How does an antibody grip a surface that mixes oily side chains with charges and exposed backbone? The nonpolar parts need a close fit, while polar groups that lose their water need new partners. This site, formed by helices, strands and loops of a bacterial NAD-dependent epimerase/dehydratase family protein, poses both problems.

The target: MADIICNRYLVTGGAGFIGSHLCNALLAAGHQVIVLDDLSTGCRSNLDSRVTFYHGSITNPAIIRQAAASVDGIFHLAAILTVS

The starting antibody Fv: VH: EVKLHQSGAELVNPGASVKISCKAPGYSITDGNMEWVKQRPGHGLEWIGEIMPLFDYPNYNEKFKDKATFTADTSSNTAYMQLSSLTSDDSAVYYCAKQLYAYWGQGTTVTVSS VL: DIELTQSPSSMYASLGERVTITCKASQDIGKYLNWFQQKPGKSPKTLIYHATKLEDGVPSRFSGSGSGQDYSLIISSLEFEDMGIYYCLQYKETPQTFGGGTKLELK

Predicted starting complex, target first:
Amino acid sequence: MADIICNRYLVTGGAGFIGSHLCNALLAAGHQVIVLDDLSTGCRSNLDSRVTFYHGSITNPAIIRQAAASVDGIFHLAAILTVS
Amino acid sequence: EVKLHQSGAELVNPGASVKISCKAPGYSITDGNMEWVKQRPGHGLEWIGEIMPLFDYPNYNEKFKDKATFTADTSSNTAYMQLSSLTSDDSAVYYCAKQLYAYWGQGTTVTVSS
Amino acid sequence: DIELTQSPSSMYASLGERVTITCKASQDIGKYLNWFQQKPGKSPKTLIYHATKLEDGVPSRFSGSGSGQDYSLIISSLEFEDMGIYYCLQYKETPQTFGGGTKLELK
């Protein structure tokens, strides 16, 4: 049988309404989920206990660049939320 | 239950370094930012900085960037703060805190002798 | 850096009295503010987070209010055990900064 691949994802804005749904879907698929959120619109109580949560700027390129070395993929929802 | 446990008091000479540990029994230190805070006797509280342990991403208060160095060892579930080139102004109680200050360590008193 | 100004710096109050401590920020901090209590020889203890939310295990006589630049910690009916120093903290921007503290003593 083939092995199930477990990836590690960063979700910026993941404590928000849309982001928390994405986090739950990634967890259900067997992935590790890390959230970076400034809590401007998000709520920590939206997050599953399996999520690793960091409070910080969701638009800071230095944090994103540093995180890229530690994850397999990034869902940058913070950029979506700034378009209205 | 104990959420954060810090290393014991230090009495050190001027110019030396000290390394304070902060252990998180019962949960992973990668779960959230680790904050470091200074309190001098009779003074208020000062934010030294923080680290995101999983990313090894520290963010220092500019006032302390040449004084403090943050590290984290996930295998021992312990965060560290090293204070270098100690002077009498560094004599203080130092705290670690986690989960946006929901948990505080018990404090580590550093005394720099004259 | 965002400056937090606490008022008063110290006060006396009687048991059962309603106590209000204020924290004014030098700019809008969007409710990214915590309130702490510190008793002599002890670590700070978080009372209120995100300006208005009560930390688990904290008595309901404590509450927080405010938005923008102006925040308050309220003790609805003072108890003997509420003596100590109260601090506010902003975490809207780094460096995070604390208020100067408010020492609360029984009259």

All structures and outcomes here come from computation, not measurement. Numbering runs sequentially along each chain. Binder residues are marked VH or VL, and unmarked residues belong to the target.

## Design 1: VH F55D

Honestly, the VH F55D mutant looks like a big step backward in predicted binding. In CDR-H2, VH Phe55 rests against the target's Ile34, Tyr54, Ala67 and Ser70, and its backbone hydrogen-bonds to Gln66. The variant cannot be placed reliably, but a small, charged aspartate is probably a poor match for this largely nonpolar patch.

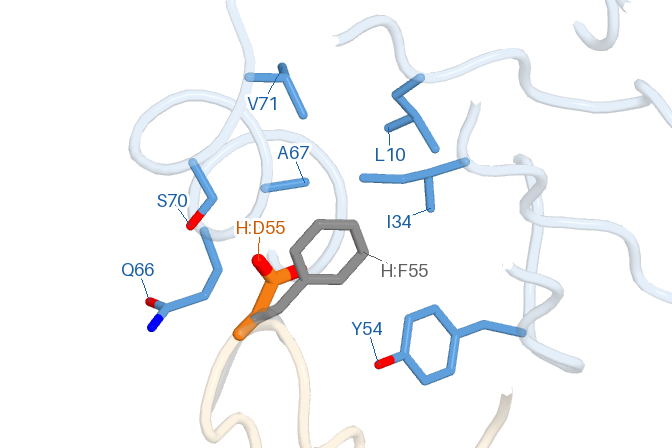
VH F55D is overlaid on the earlier pose near Ile34, Tyr54 and Ala67, with the old side chain gray, the new one orange and target residues blue. Here and below, any dashes link polar atoms that lie close in one sampled model; some don't hold up in repeat predictions, and the text doesn't count them.

## Design 2: VH L54F and Y57S

With VH L54F and Y57S, predicted affinity is far lower than for the running best. VH Leu54 normally touches Ile34 and Tyr54, while VH Tyr57 covers the helical residues Ala62, Ile63 and Gln66. No dependable pose emerges. Added bulk at the first position, lost coverage at the second, or both could be responsible.

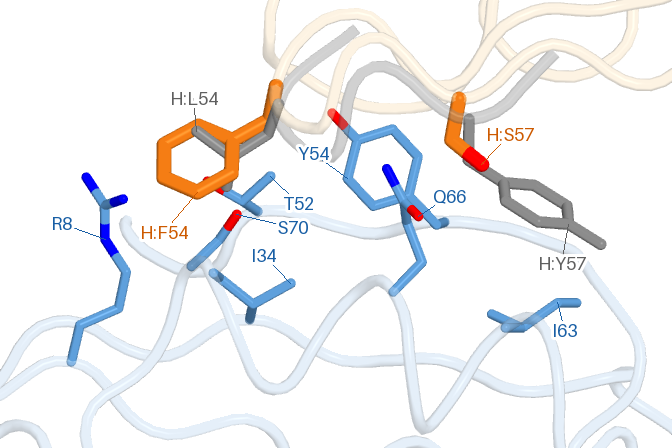
VH L54F and Y57S are overlaid on the earlier pose beside Ile34, Tyr54, Ile63 and Gln66.

## Design 3: VH M52V

Predicted binding with VH M52V worsens sharply. The flexible VH Met52 of CDR-H2 reaches both Tyr54 and Ile63. Valine is also hydrophobic, but may be too short to span them, although the variant's pose is too uncertain to confirm that.

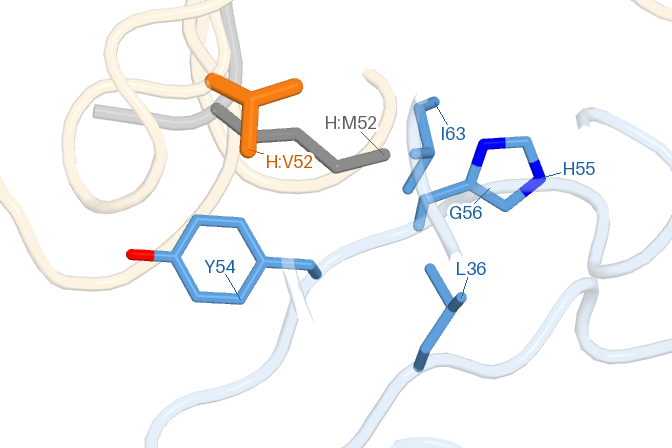
VH M52V is shown with Leu36, Tyr54 and Ile63.

## Design 4: VH G32H and Q99D

Per the model, binding moves upward after VH G32H and Q99D. In CDR-H3, VH Gln99 only grazes Arg44, whereas aspartate forms a salt bridge with it. In CDR-H1, VH His32 hydrogen-bonds to the backbone of Phe53, and VH Asp31 takes over the backbone-to-backbone bond that glycine made there.

Both the charge pairing and the added hydrogen bonding plausibly help, though their shares cannot be separated here. Both substitutions enter the running best.

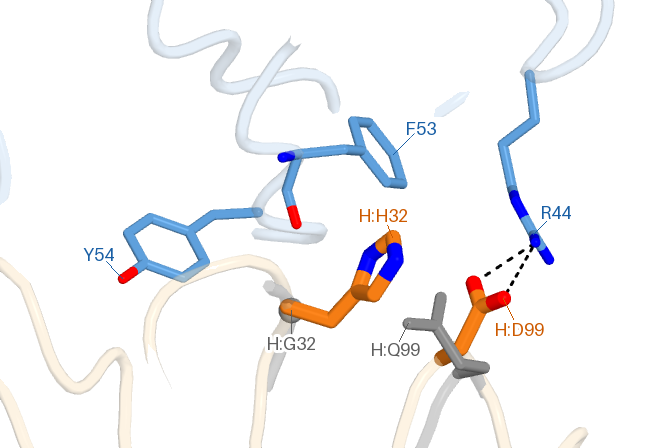
VH G32H and Q99D appear with Arg44, Phe53 and Tyr54.

## Design 5: VH N33V, M52W and L54K, with VL Y91F

For this binder, combining VH N33V, M52W and L54K with VL Y91F is predicted to hinder binding. VH Val33 loses asparagine's hydrogen bond to the His55 backbone, and VH Lys54 brings a positive charge close to Arg8. The pose shifts, with VH Trp52 reaching Leu36 and VL Phe91 meeting the target's Ser57. The lost bond and charge repulsion may outweigh these new contacts.

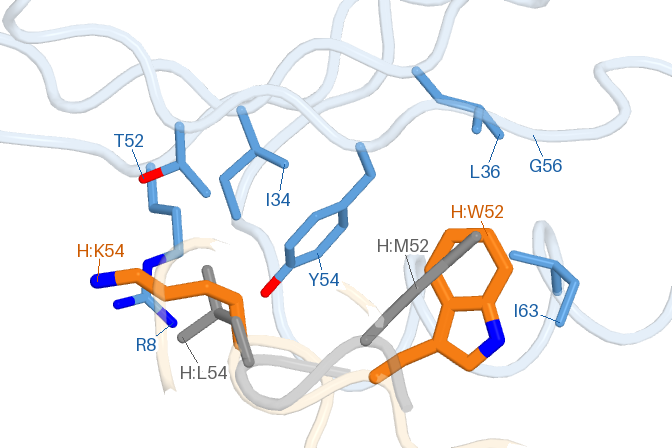
VH L54K and M52W are shown with Arg8, Leu36, Tyr54 and Ile63.

## Design 6: VH T30V, N33W, F55Y and L100N

The mutant carrying VH T30V, N33W, F55Y and L100N looks like a major setback in the prediction. The original residues all engage Tyr54 or His55, and the variant has no trustworthy pose. Tryptophan may not fit where VH Asn33 bonds to the target backbone, and asparagine may poorly replace VH Leu100 against His55, but no single substitution can be blamed.

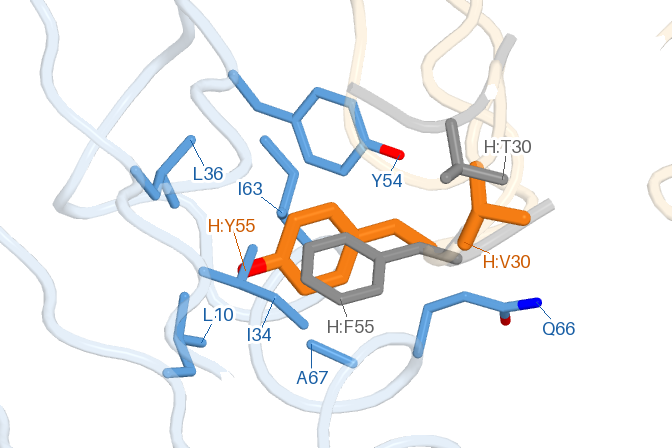
VH F55Y and T30V are overlaid on the earlier pose near Ile34, Tyr54 and Ala67.

## Design 7: VH D99Y

Variant VH D99Y has much lower predicted affinity than the running best. Tyrosine removes the negative charge that pairs with Arg44, and the complex no longer settles into a clear arrangement. This lone substitution supports a role for the salt bridge, though the ring's bulk may also matter.

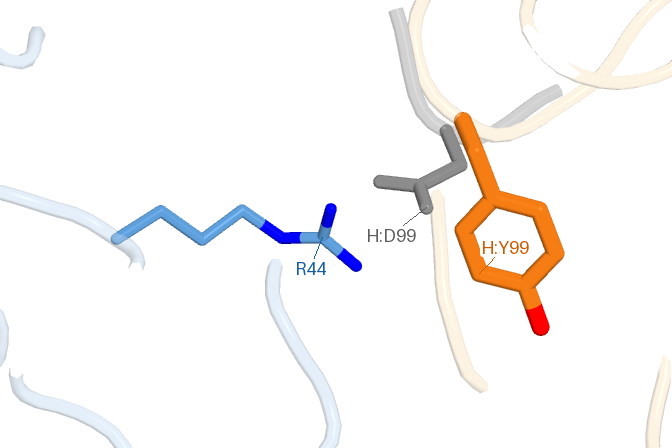
VH D99Y is shown with Arg44.

## Design 8: VH P53W and F55Q

Computed binding with VH P53W and F55Q worsens greatly. VH Pro53 lies against Tyr54 and probably helps shape CDR-H2, while VH Phe55 covers the adjoining nonpolar patch. Without a reliable pose, a distorted loop and lost hydrophobic contact are both reasonable guesses.

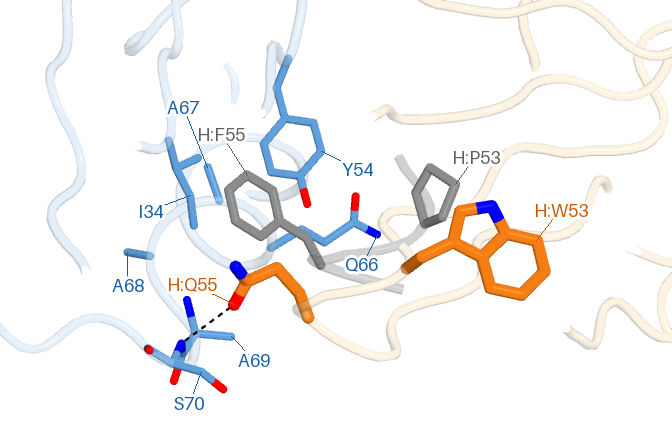
VH F55Q and P53W appear with Ile34, Tyr54, Gln66 and Ala67.

## Design 9: VL Y32Q

After VL Y32Q, modelled binding moves upward relative to the running best. In CDR-L1, VL Tyr32 leans on Leu39 and hydrogen-bonds to the backbones of Leu39 and Ser40. Glutamine instead bonds to the Asp38 backbone and to His55. Its flexible amide can both donate and accept hydrogen bonds, which seems to suit this polar corner. The substitution is carried forward.

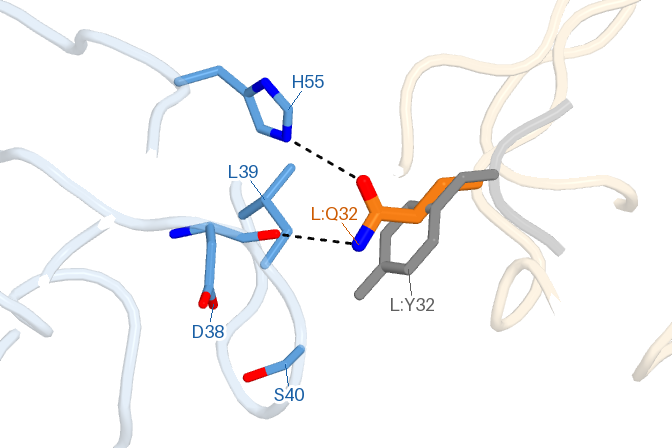
VL Y32Q is shown with Asp38, Leu39, Ser40 and His55.

## Design 10: VH Y57V

VH Y57V is expected to hinder binding. Tyrosine lies across Ala62, Ile63 and Gln66, but valine reaches only Gln66. VH Phe55 also loses its backbone bond to Gln66, while picking up contact with Ser70. A broad side chain appears to cover this helix better.

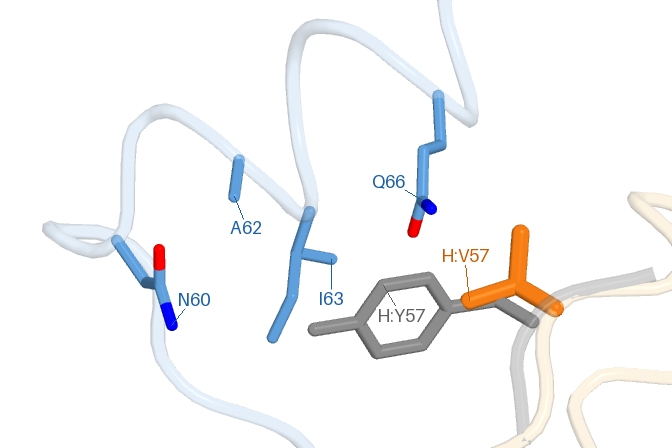
VH Y57V appears beside Ala62, Ile63 and Gln66.

## Design 11: VL Q32W

Honestly, the VL Q32W mutant looks like a large step backward in the model. Tryptophan touches Leu39 but gives up glutamine's hydrogen bonds to Asp38 and His55. Since tyrosine also makes hydrogen bonds here, the likely lesson is that ring contact alone is a poor substitute for them.

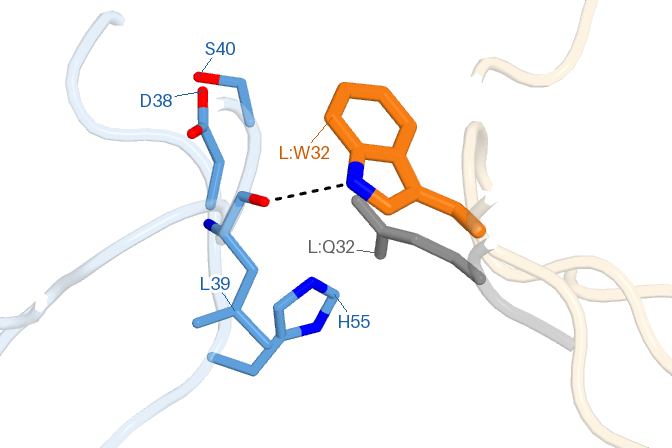
VL Q32W is shown with Asp38, Leu39, Ser40 and His55.

## Design 12: VL T52N

Variant VL T52N has predicted affinity similar to the running best. Neither residue at this CDR-L2 position keeps contact with the target. Elsewhere, VH Phe55 gains contact with Ser70 to no evident benefit, and the running best stays unchanged.

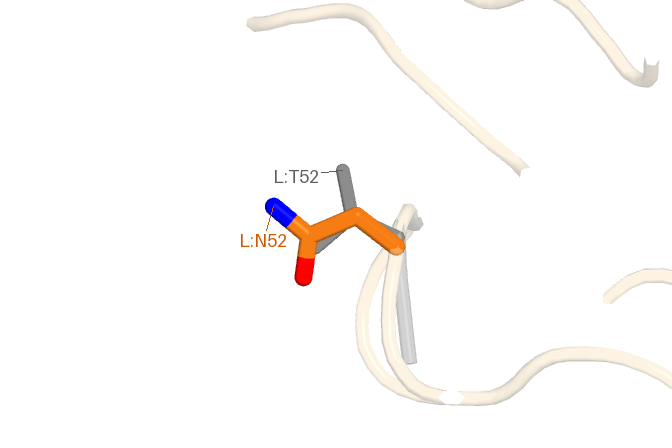
VL T52N is shown with no target residue close enough to draw.

## Design 13: VH T30L, L54F, D99Y and L100Y

Predicted binding with VH T30L, L54F, D99Y and L100Y worsens steeply. VH Leu30 keeps the backbone bond to Tyr54, VH Phe54 trades Arg8 for Ser70, and VH Tyr100 reaches Leu39 and Phe53 as well as His55. However, VH Tyr99 merely brushes Arg44, and VH Met52 loses Ile63. The missing salt bridge is a likely contributor, since VH D99Y also fares badly alone.

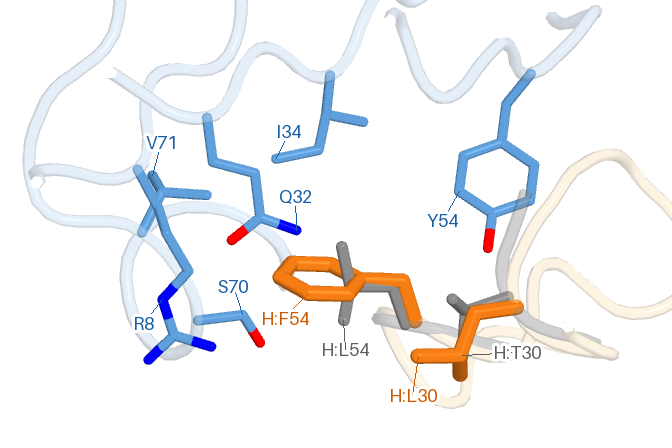
VH L54F and T30L appear with Arg8, Ile34, Tyr54 and Ser70.

## Design 14: VH A102K, with VL L33V, T52N and Q96N

Per the model, VH A102K together with VL L33V, T52N and Q96N moves binding upward. None of these positions consistently touches the target before or after, so their contacts do not explain the gain. An indirect effect on loop shape is possible, and VL T52N alone makes little difference. All four join the running best.

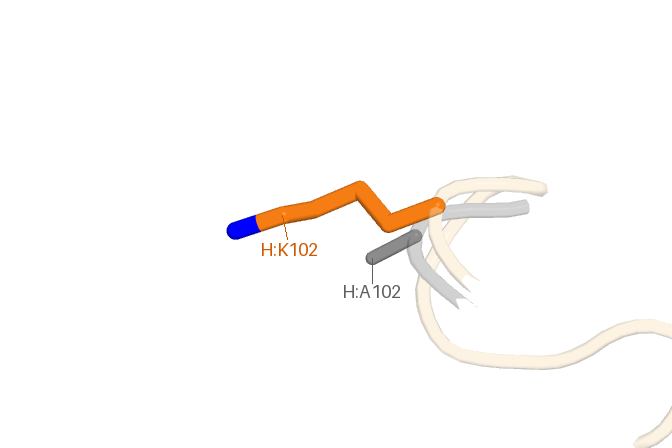
VH A102K is shown with no target residue near enough to draw.

## Design 15: VH L54T and F55Y

For this binder, VH L54T and F55Y strongly hinder predicted binding. VH Thr54 adds a hydrogen bond to Tyr54 but loses leucine's contacts with Arg8 and Ile34. VH Tyr55 keeps most of phenylalanine's contacts but misses Leu10, which the running best now reaches. Both substitutions bring hydroxyls to a mostly nonpolar patch, and either could be costly.

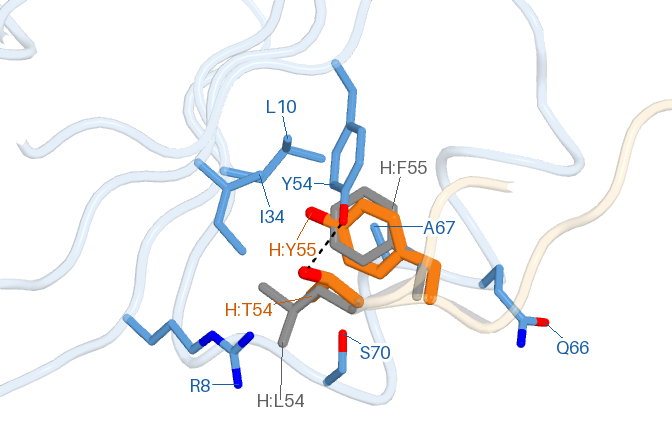
VH F55Y and L54T are shown with Arg8, Leu10, Ile34 and Tyr54.

## What this target wants

The overall best is design 14, carrying VH G32H, Q99D and A102K with VL Y32Q, L33V, T52N and Q96N. Its predicted binding is far better than the starting design's, and its interface is modelled with confidence.

Its sequence: VH: EVKLHQSGAELVNPGASVKISCKAPGYSITDHNMEWVKQRPGHGLEWIGEIMPLFDYPNYNEKFKDKATFTADTSSNTAYMQLSSLTSDDSAVYYCAKDLYKYWGQGTTVTVSS VL: DIELTQSPSSMYASLGERVTITCKASQDIGKQVNWFQQKPGKSPKTLIYHANKLEDGVPSRFSGSGSGQDYSLIISSLEFEDMGIYYCLQYKETPNTFGGGTKLELK

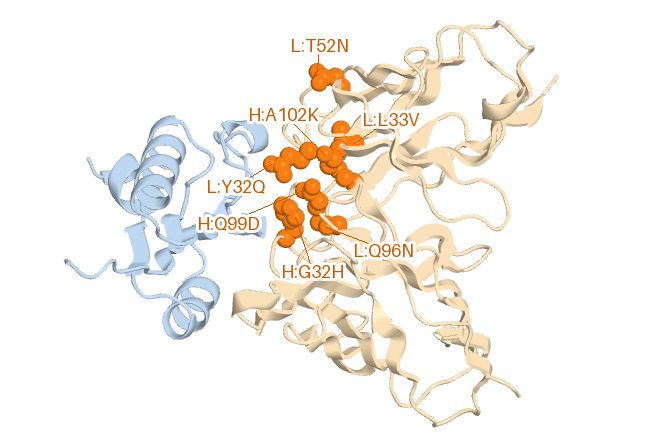
The whole final complex shows the target in pale blue and the binder in pale orange, with side chains that differ from the start as orange spheres.

The predictions favor a hydrophobic CDR-H2. VH Met52, Pro53, Leu54 and Phe55 gather around Tyr54 and its nonpolar neighbors, while the broad ring of VH Tyr57 covers the helix at Ala62, Ile63 and Gln66.

Around that core, they favor matched polar partners: a negative VH Asp99 for Arg44, hydrogen bonds from VH Asp31, His32 and Asn33 to the backbone at Phe53 and His55, and the amide of VL Gln32 linking Asp38 and His55. VH Leu100 adds nonpolar contact with His55.

They argue against shortening the CDR-H2 contact residues or making them polar, against a positive charge near Arg8 (tested only in combination), and against trading a salt bridge or hydrogen bond for aromatic bulk.